# Designing a nanobody against L-dopachrome isomerase

A binder at this site on L-dopachrome isomerase from Parthenolecanium corni faces a mixed chemical problem. It must cover nonpolar phenylalanine, proline, leucine and isoleucine side chains while accommodating arginine, acidic residues and backbone groups, which give up water readily only for another polar partner.

The target sequence: MPRFQLQTNVSESKITPEFLKSTVQVVADMLGRSKEQVSVHVQGDQKICIGDTDGLSGIATLKSFGPHSDKDNKKYSIAICGHLNKTLGIPPNRVKIHFMAVTPSEIGTNNTTLHYILGGKD

The starting nanobody: QVQLVESGGGLVQAGGSLRLSCVVSGSDVAKEVFGWYRQAPGKQRELVAAIITPDYTEYVDSVKGRFTISKDNAKKTVYLQMNSLKPEDTADYFCNLVRLGLNIVRVWGQGTQVTVSS

A model of the two together, with the target as the first chain:
């Protein structure tokens, strides 16, 4: 279950349902996953400073199953930066992304973890 | 409608090898999570191996180094390669699709019997 989280100083009014669904699709496509497995969380109107500058920015985290190779993370950065630039106008050099690999034990849902959903044991 | 059909089970001597196949219809194999499970007489069904992404697989300890799960997206098939088989590997083997979304959806195959004789 990949999760993409974005905090941005872009106006909340630009964080539309259409933007959220298009972001789900971009994340699904770049990871080779179905969109049903992707969750997206976006907060607009955030106060962000990068160094001493306050221009349009995005701070993001992508959590997904590993491994994340350097080549794969570069591909993901290109896809995310391109999408945020096209849709929200955020310059690519003001997008900062943390890539985090997670395991089934680190994903909770439905009162359990993916480890147990997949049939894992204690 | 998603369907899973297992094949490749049978009788094999201890130390032998067997490859199970799970043919998938009605789903995009590249994007789904699959597992092989087994149930021996008098035991609960247990996970044997899971393939979550092409690069992320999990195995139960008793089969590590002997069994390999893989998939071929073009043939819409999930495989379990079983090497160095032991009598304790005797079980019904089941292929399973897990769709991880808002709801957790599981699709099971009918199973294939593996019998390992000494």
């Amino acid at each position: 279950m990949p999760r993409f989280q974005l905090q941005t100083n872009v106006s909340e009014s630009k964080i539309t349902p259409e933007f959220l669904k298009s972001t789900v699709q971009v994340v699904a496509d770049m990871l080779g996953r179905s969109k049903e497995q992707v969750s997206v969380h976006v907060q607009g109107d955030q106060k962000i400073c990068i160094g001493d500058t306050d221009g349009l920015s995005g701070i993001a985290t992508l959590k997904s199953f590993g491994p994340h190779s350097d080549k794969d993370n570069k591909k993901y950065s290109i896809a995310i930066c391109g999408h945020l630039n096209k849709t929200l106008g955020i310059p690519p050099n003001r997008v900062k992304i943390h890539f985090m690999a997670v395991t089934p034990s680190e994903i909770g849902t439905n009162n359990t973890t993916l480890h147990y959903i997949l049939g894992g044991k204690d | 409608q998603v369907q899973l059909v297992e094949s490749g089970g049978g009788l094999v001597q201890a130390g032998g090898s067997l490859r199970l196949s799970c043919v998938v219809s009605g789903s995009d194999v590249a994007k789904e999570v699959f597992g092989w499970y087994r149930q021996a007489p008098g035991k609960q069904r247990e996970l044997v191996a899971a393939i979550i992404t092409p690069d992320y697989t999990e195995y139960v300890d008793s089969v590590k180094g002997r069994f390999t799960i893989s998939k071929d997206n073009a043939k819409k098939t999930v495989y379990l390669q079983m090497n160095s088989l032991k009598p304790e590997d005797t079980a019904d083997y089941f292929c399973n699709l897990v769709r991880l979304g808002l709801n957790i959806v599981r699709v099971w195959g009918q199973g294939t019997q593996v019998t390992v004789s000494s």

Residues are numbered sequentially along each chain, not by an antibody scheme. All structures and binding outcomes here come from computation, and none is measured.

At the start, the binder's CDR1 loop meets target Arg33 and Gln37, CDR2 covers target Phe65 and Pro104, and CDR3 reaches target Met1, Leu114 and Ile117. Each candidate carries replacements in the parent sequence, meaning the best binder so far, and is compared with it.

## 1. Ile52Leu/Arg106His

Ile52Leu/Arg106His is predicted to be helpful, and this candidate becomes the parent sequence. In CDR2, Leu52 keeps the backbone hydrogen bond to target Arg33 and the contacts with Phe65 and Leu118, but lets go of Pro104. In CDR3, His106 bonds to the backbone of target Ile117, as arginine does.

Elsewhere, the backbone of binder Ala30 gains a hydrogen bond to target Arg33, while binder Lys71 brings a like charge near that arginine. Neither replacement can be credited alone.

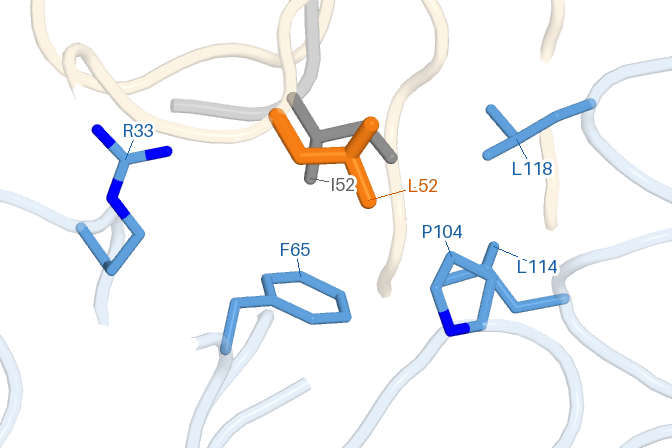
Ile52Leu, with the old side chain gray, the new one orange, and target Arg33, Phe65, Pro104 and Leu118 blue. Throughout, dashed lines are the polar contacts of just the one model drawn; the text counts only contacts that most of the models share.

## 2. Lys31Glu

Lys31Glu gives a large predicted loss. In CDR1, Lys31 lies against target Gly32 and Arg33, and its backbone bonds to Gln37. Glutamate might seem a natural partner for arginine, yet this candidate cannot be placed reliably on the target. Repulsion from target Glu36 is one possible cause.

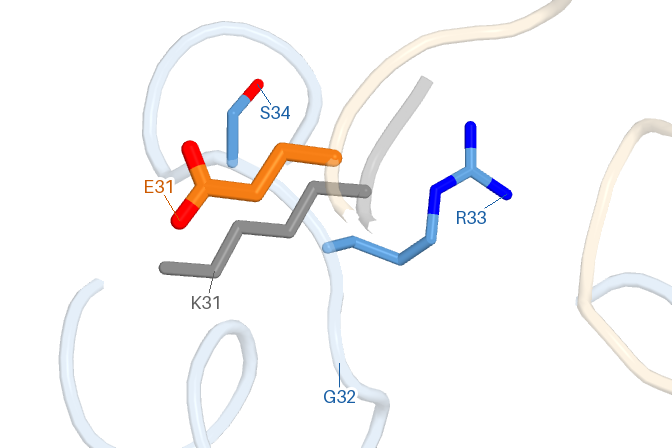
Lys31Glu beside target Gly32, Arg33 and Ser34.

## 3. Thr53Phe

With Thr53Phe, predicted affinity is much lower. The CDR2 threonine rests on target Phe65, whereas phenylalanine lies against Arg33 and bonds to it through the backbone. Binder Ala30 and Leu52 lose their own bonds to that arginine, suggesting that the bulky ring rearranges this polar corner.

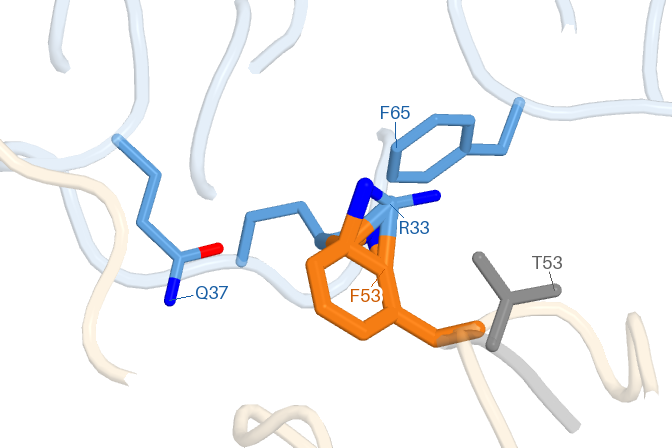
Thr53Phe with target Arg33, Gln37 and Phe65.

## 4. Leu52Glu

Leu52Glu comes out far behind in the prediction. Leucine sits against target Phe65 and Leu118, and with glutamate no dependable binding arrangement emerges. A carboxylate between these nonpolar groups would probably shed water without finding a compensating partner.

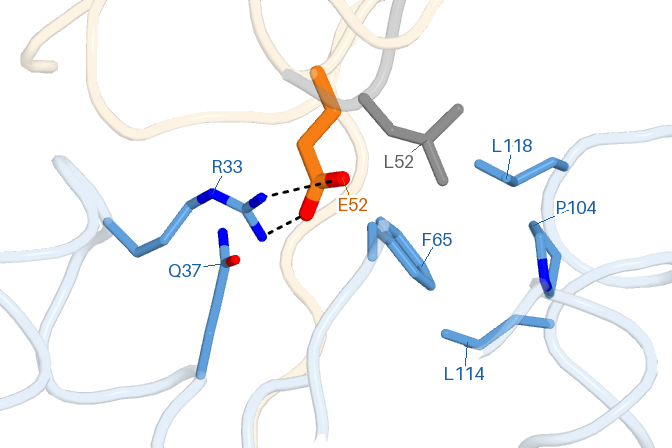
Leu52Glu among target Arg33, Phe65, Pro104 and Leu118.

## 5. Thr53Ser

Thr53Ser is predicted to be harmless but no improvement, so the parent sequence stays. Serine keeps the hydroxyl, lacks the methyl and only grazes target Arg33 and Phe65. Taken with the phenylalanine result, this suggests that small size matters more here than threonine's contact with Phe65.

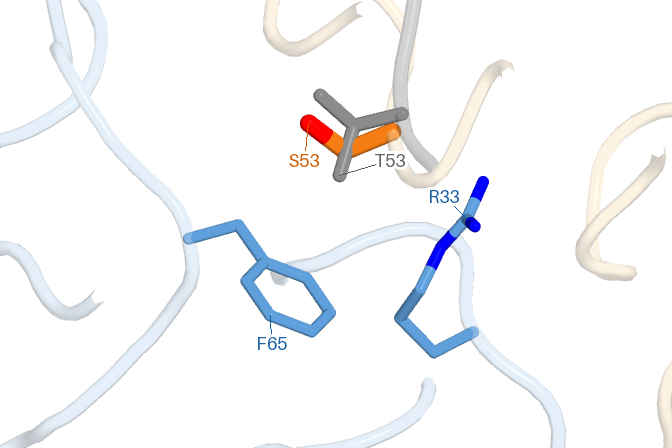
Thr53Ser near target Arg33 and Phe65.

## 6. Tyr56Leu

Predicted affinity is lower with Tyr56Leu. The CDR2 tyrosine spans target Phe65, Gly66 and Pro104, while leucine reaches only Phe65. Binder Leu52 picks up Pro104, but Ala30 loses its bond to target Arg33. A broad ring seems to cover this surface better than a branched chain.

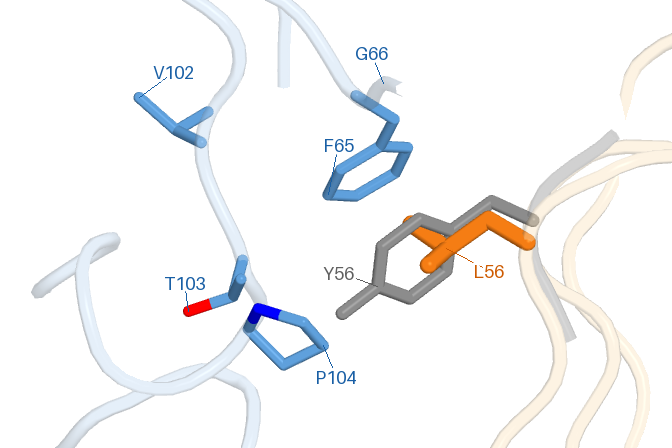
Tyr56Leu with target Phe65, Gly66 and Pro104.

## 7. Asp55Tyr

Asp55Tyr leaves predicted affinity about the same and is not carried forward. The CDR2 aspartate sits near target Asp72, a like charge. Tyrosine removes that pairing but merely brushes Pro67 and Asp72. Water may already screen the repulsion, leaving little to gain.

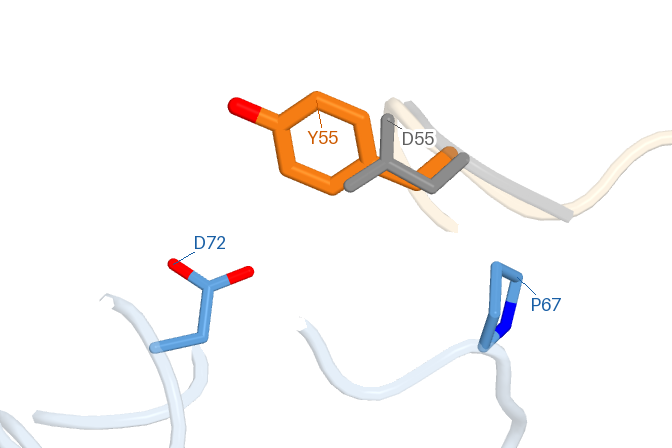
Asp55Tyr beside target Pro67 and Asp72.

## 8. Gly101His/His106Leu

Gly101His/His106Leu is predicted to be very harmful. In CDR3, Gly101 hardly meets target Met1 and Glu36, whereas histidine presses against Glu36. Leu106 has no polar side chain to preserve the bond to the target Ile117 backbone, and makes no lasting contact. Binder Ala30 also loses its bond to target Arg33. This candidate alone cannot divide the cost between the replacements.

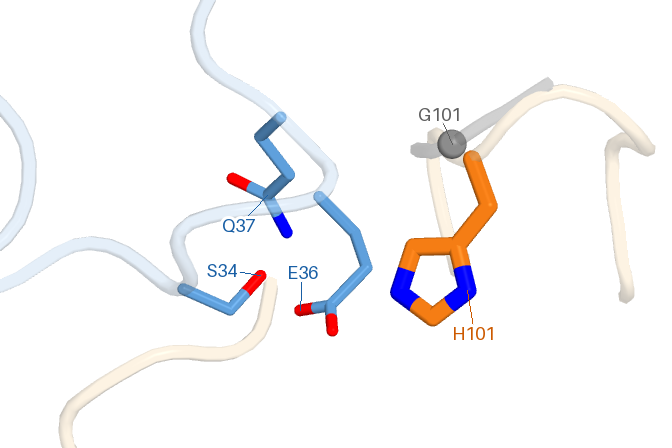
Gly101His with target Ser34, Glu36 and Gln37.

## 9. Tyr56Ile

A large predicted loss follows from Tyr56Ile. Isoleucine touches target Gly66 and Pro67, giving up tyrosine's contacts with Phe65 and Pro104. Leucine at this position retains Phe65 and costs less, so shape appears to matter even between equally sized nonpolar residues.

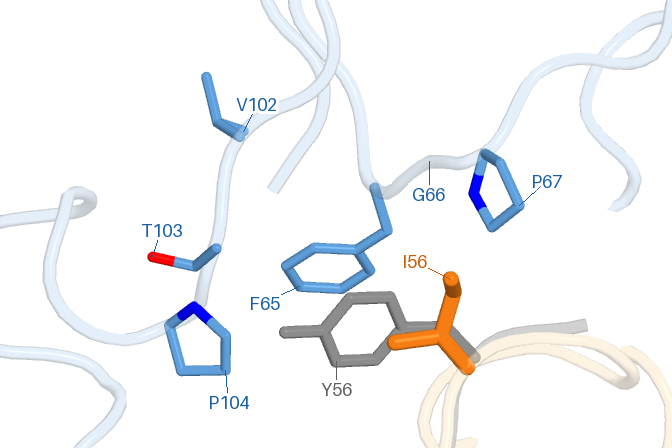
Tyr56Ile against target Phe65, Gly66, Pro67 and Pro104.

## 10. Gly101His

Gly101His alone comes out behind in the prediction. Histidine again gains contact with target Glu36, and the bond from binder Ala30 to target Arg33 again disappears. Glycine may permit a loop shape that histidine disturbs. The loss is smaller than in candidate 8, implying that His106Leu adds harm there.

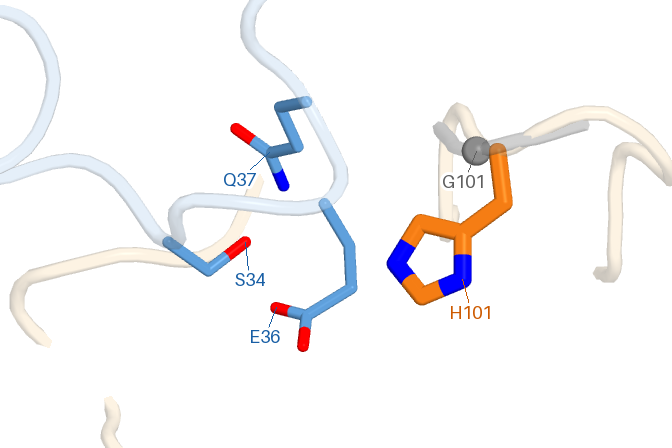
Gly101His near target Ser34, Glu36 and Gln37.

## 11. Leu100Arg/Gly101Lys

For Leu100Arg/Gly101Lys, predicted affinity is far lower. In the parent sequence, Leu100 covers target Met1 and Leu114, with Gly101 at the fringe of the interface. The candidate has no trustworthy modelled position on the target. Long, positive side chains plausibly suit this nonpolar patch poorly despite nearby Glu36, though their effects cannot be separated.

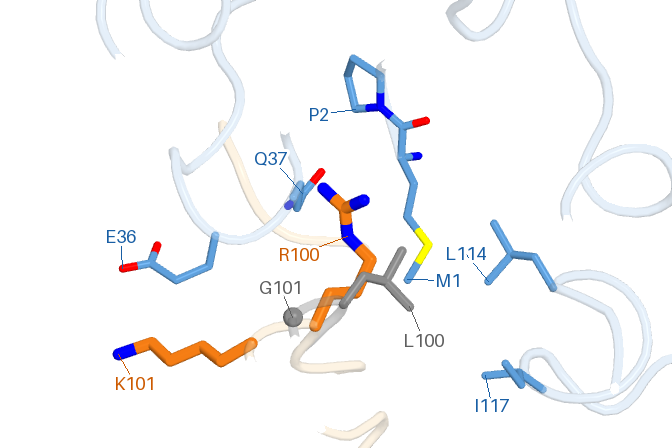
Leu100Arg/Gly101Lys laid onto the earlier design's pose, with target Met1, Glu36, Leu114 and Ile117.

## 12. Ile104Trp

Ile104Trp is predicted to be harmful. The CDR3 isoleucine leans on target Ile117, and tryptophan extends to Met1, Thr109 and Leu114 as well. However, binder Ala30 loses its bond to target Arg33. The large ring may shift the binder, so that wider local contact comes at a cost elsewhere.

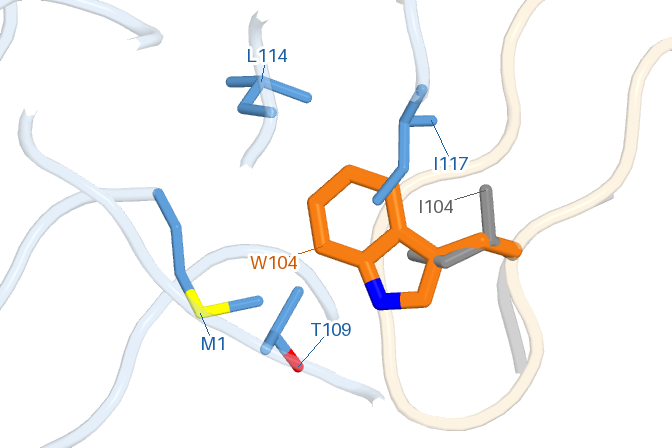
Ile104Trp among target Met1, Thr109, Leu114 and Ile117.

## 13. Tyr56Lys

Tyr56Lys brings a predicted loss. Lysine keeps only the contact with target Gly66, again suggesting a preference for the ring. It also lacks the Phe65 contact yet costs less than isoleucine, so contacts do not fully explain the order of these replacements.

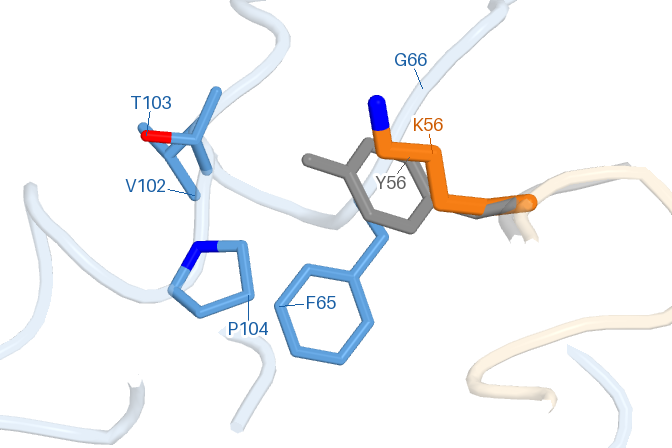
Tyr56Lys with target Phe65, Gly66 and Pro104.

## 14. Asp55Pro

In the prediction, Asp55Pro falls far behind. Proline removes the like charge near target Asp72 and meets Pro67. Meanwhile, binder Thr53 leaves target Phe65 to bond with Arg33, and binder Ala30 loses its bond there. Since tyrosine is tolerated, proline's constrained backbone is a likelier cause than the missing aspartate.

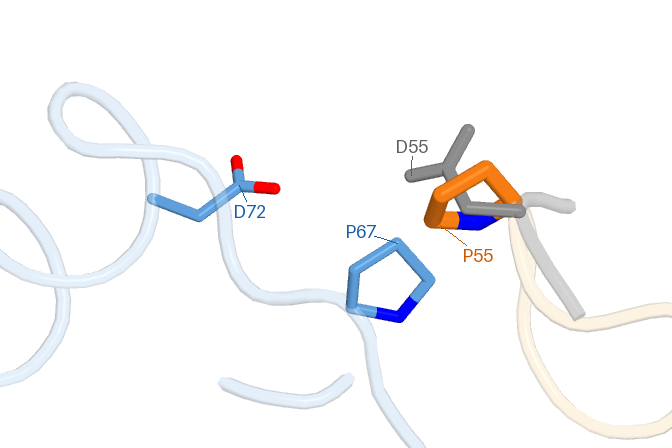
Asp55Pro near target Pro67 and Asp72.

## 15. Leu52Pro

Leu52Pro sharply lowers predicted affinity. Proline keeps contact with target Phe65 but loses Leu118 and the backbone bond to Arg33. A new salt bridge from binder Glu46 to target Lys121 does not compensate. Proline probably lacks both the reach and the backbone geometry needed here.

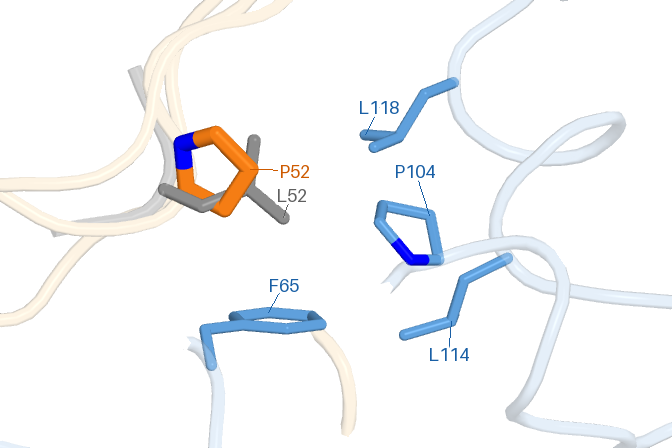
Leu52Pro with target Phe65, Pro104, Leu114 and Leu118.

## 16. Val33Ala

Val33Ala is a predicted loss. The CDR1 valine only skims target Leu118, and alanine has no consistent contact. Binder Ala30 and Leu52 both lose their backbone bonds to target Arg33, so valine may act mainly by supporting the binder's loops.

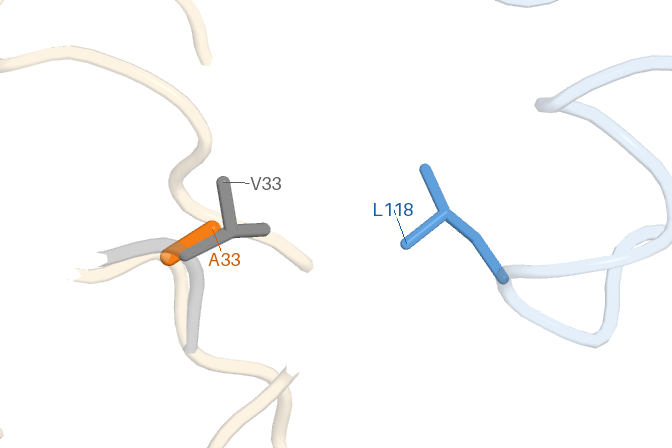
Val33Ala beside target Leu118.

## 17. Glu58Leu

Glu58Leu comes out ahead in the prediction and joins the parent sequence. The CDR2 glutamate lies against target Pro104, whereas leucine makes only light contact with Pro104 and Leu118. The benefit may therefore come from removing a charge beside a nonpolar surface, rather than from tighter packing.

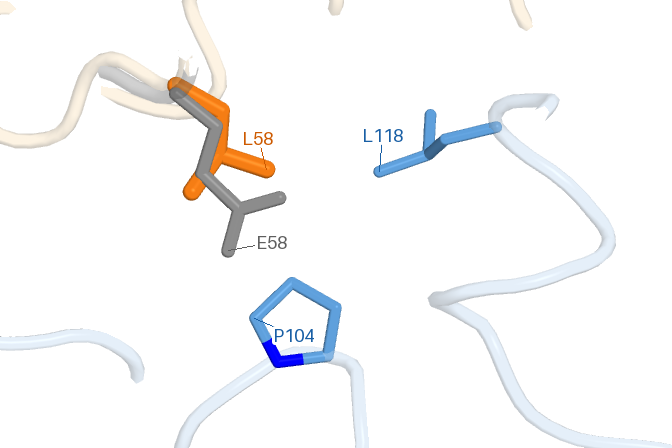
Glu58Leu with target Pro104 and Leu118.

## 18. Val105Gly

With Val105Gly, predicted affinity is higher, and the replacement is kept. Neither residue holds a contact with the target at this CDR3 position. The new contacts appear in CDR1: binder Lys31 settles against target Ser34 with a hydrogen bond between their backbones, and binder Glu32 also bonds to Ser34. Glycine's flexibility may let the whole binder seat differently.

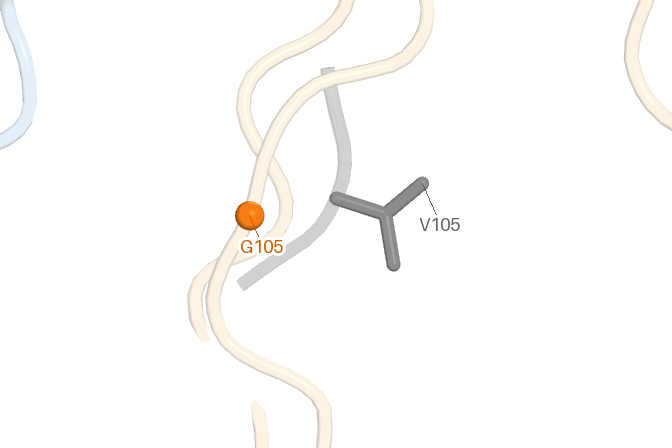
Val105Gly, with no target residue close enough to be drawn.

## What this target wants

The best design carries Ile52Leu/Glu58Leu/Val105Gly/Arg106His. It comes out far ahead of the start in the prediction, with a confidently modelled interface.

Its sequence: QVQLVESGGGLVQAGGSLRLSCVVSGSDVAKEVFGWYRQAPGKQRELVAAILTPDYTLYVDSVKGRFTISKDNAKKTVYLQMNSLKPEDTADYFCNLVRLGLNIGHVWGQGTQVTVSS

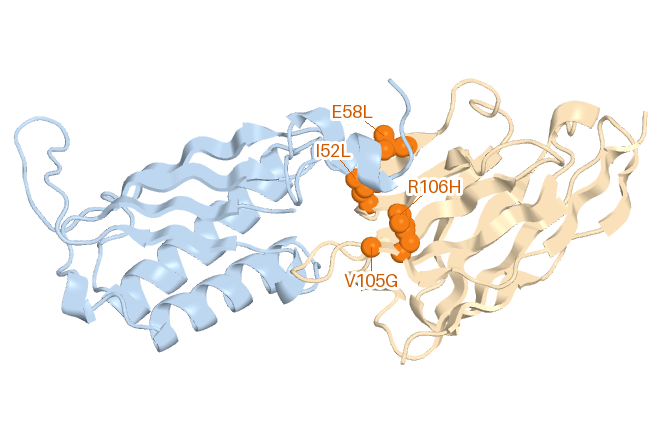
The whole final complex, with the target pale blue, the binder pale orange and side chains that differ from the start as orange spheres.

The predictions favor nonpolar cover from binder Leu52 on target Phe65 and Leu118, the Tyr56 ring across target Phe65, Gly66 and Pro104, Leu100 on target Met1 and Leu114, and a moderately sized Ile104 on target Ile117. Beside target Pro104, they prefer leucine to glutamate at binder position 58.

Hydrogen bonds surround these contacts: binder Lys31 and Glu32 engage target Ser34 and Gln37, while His106 and the untested framework Tyr37 bond to the backbones of target Ile117 and Leu118, respectively. The predictions also favor a small hydroxyl side chain at binder position 53, valine at 33, and glycine at 101 and 105.

They disfavor glutamate at binder positions 31 and 52, proline at 52 and 55, paired positive charges at 100 and 101, and bulky rings at 53, 101 and 104, even where those rings add contact.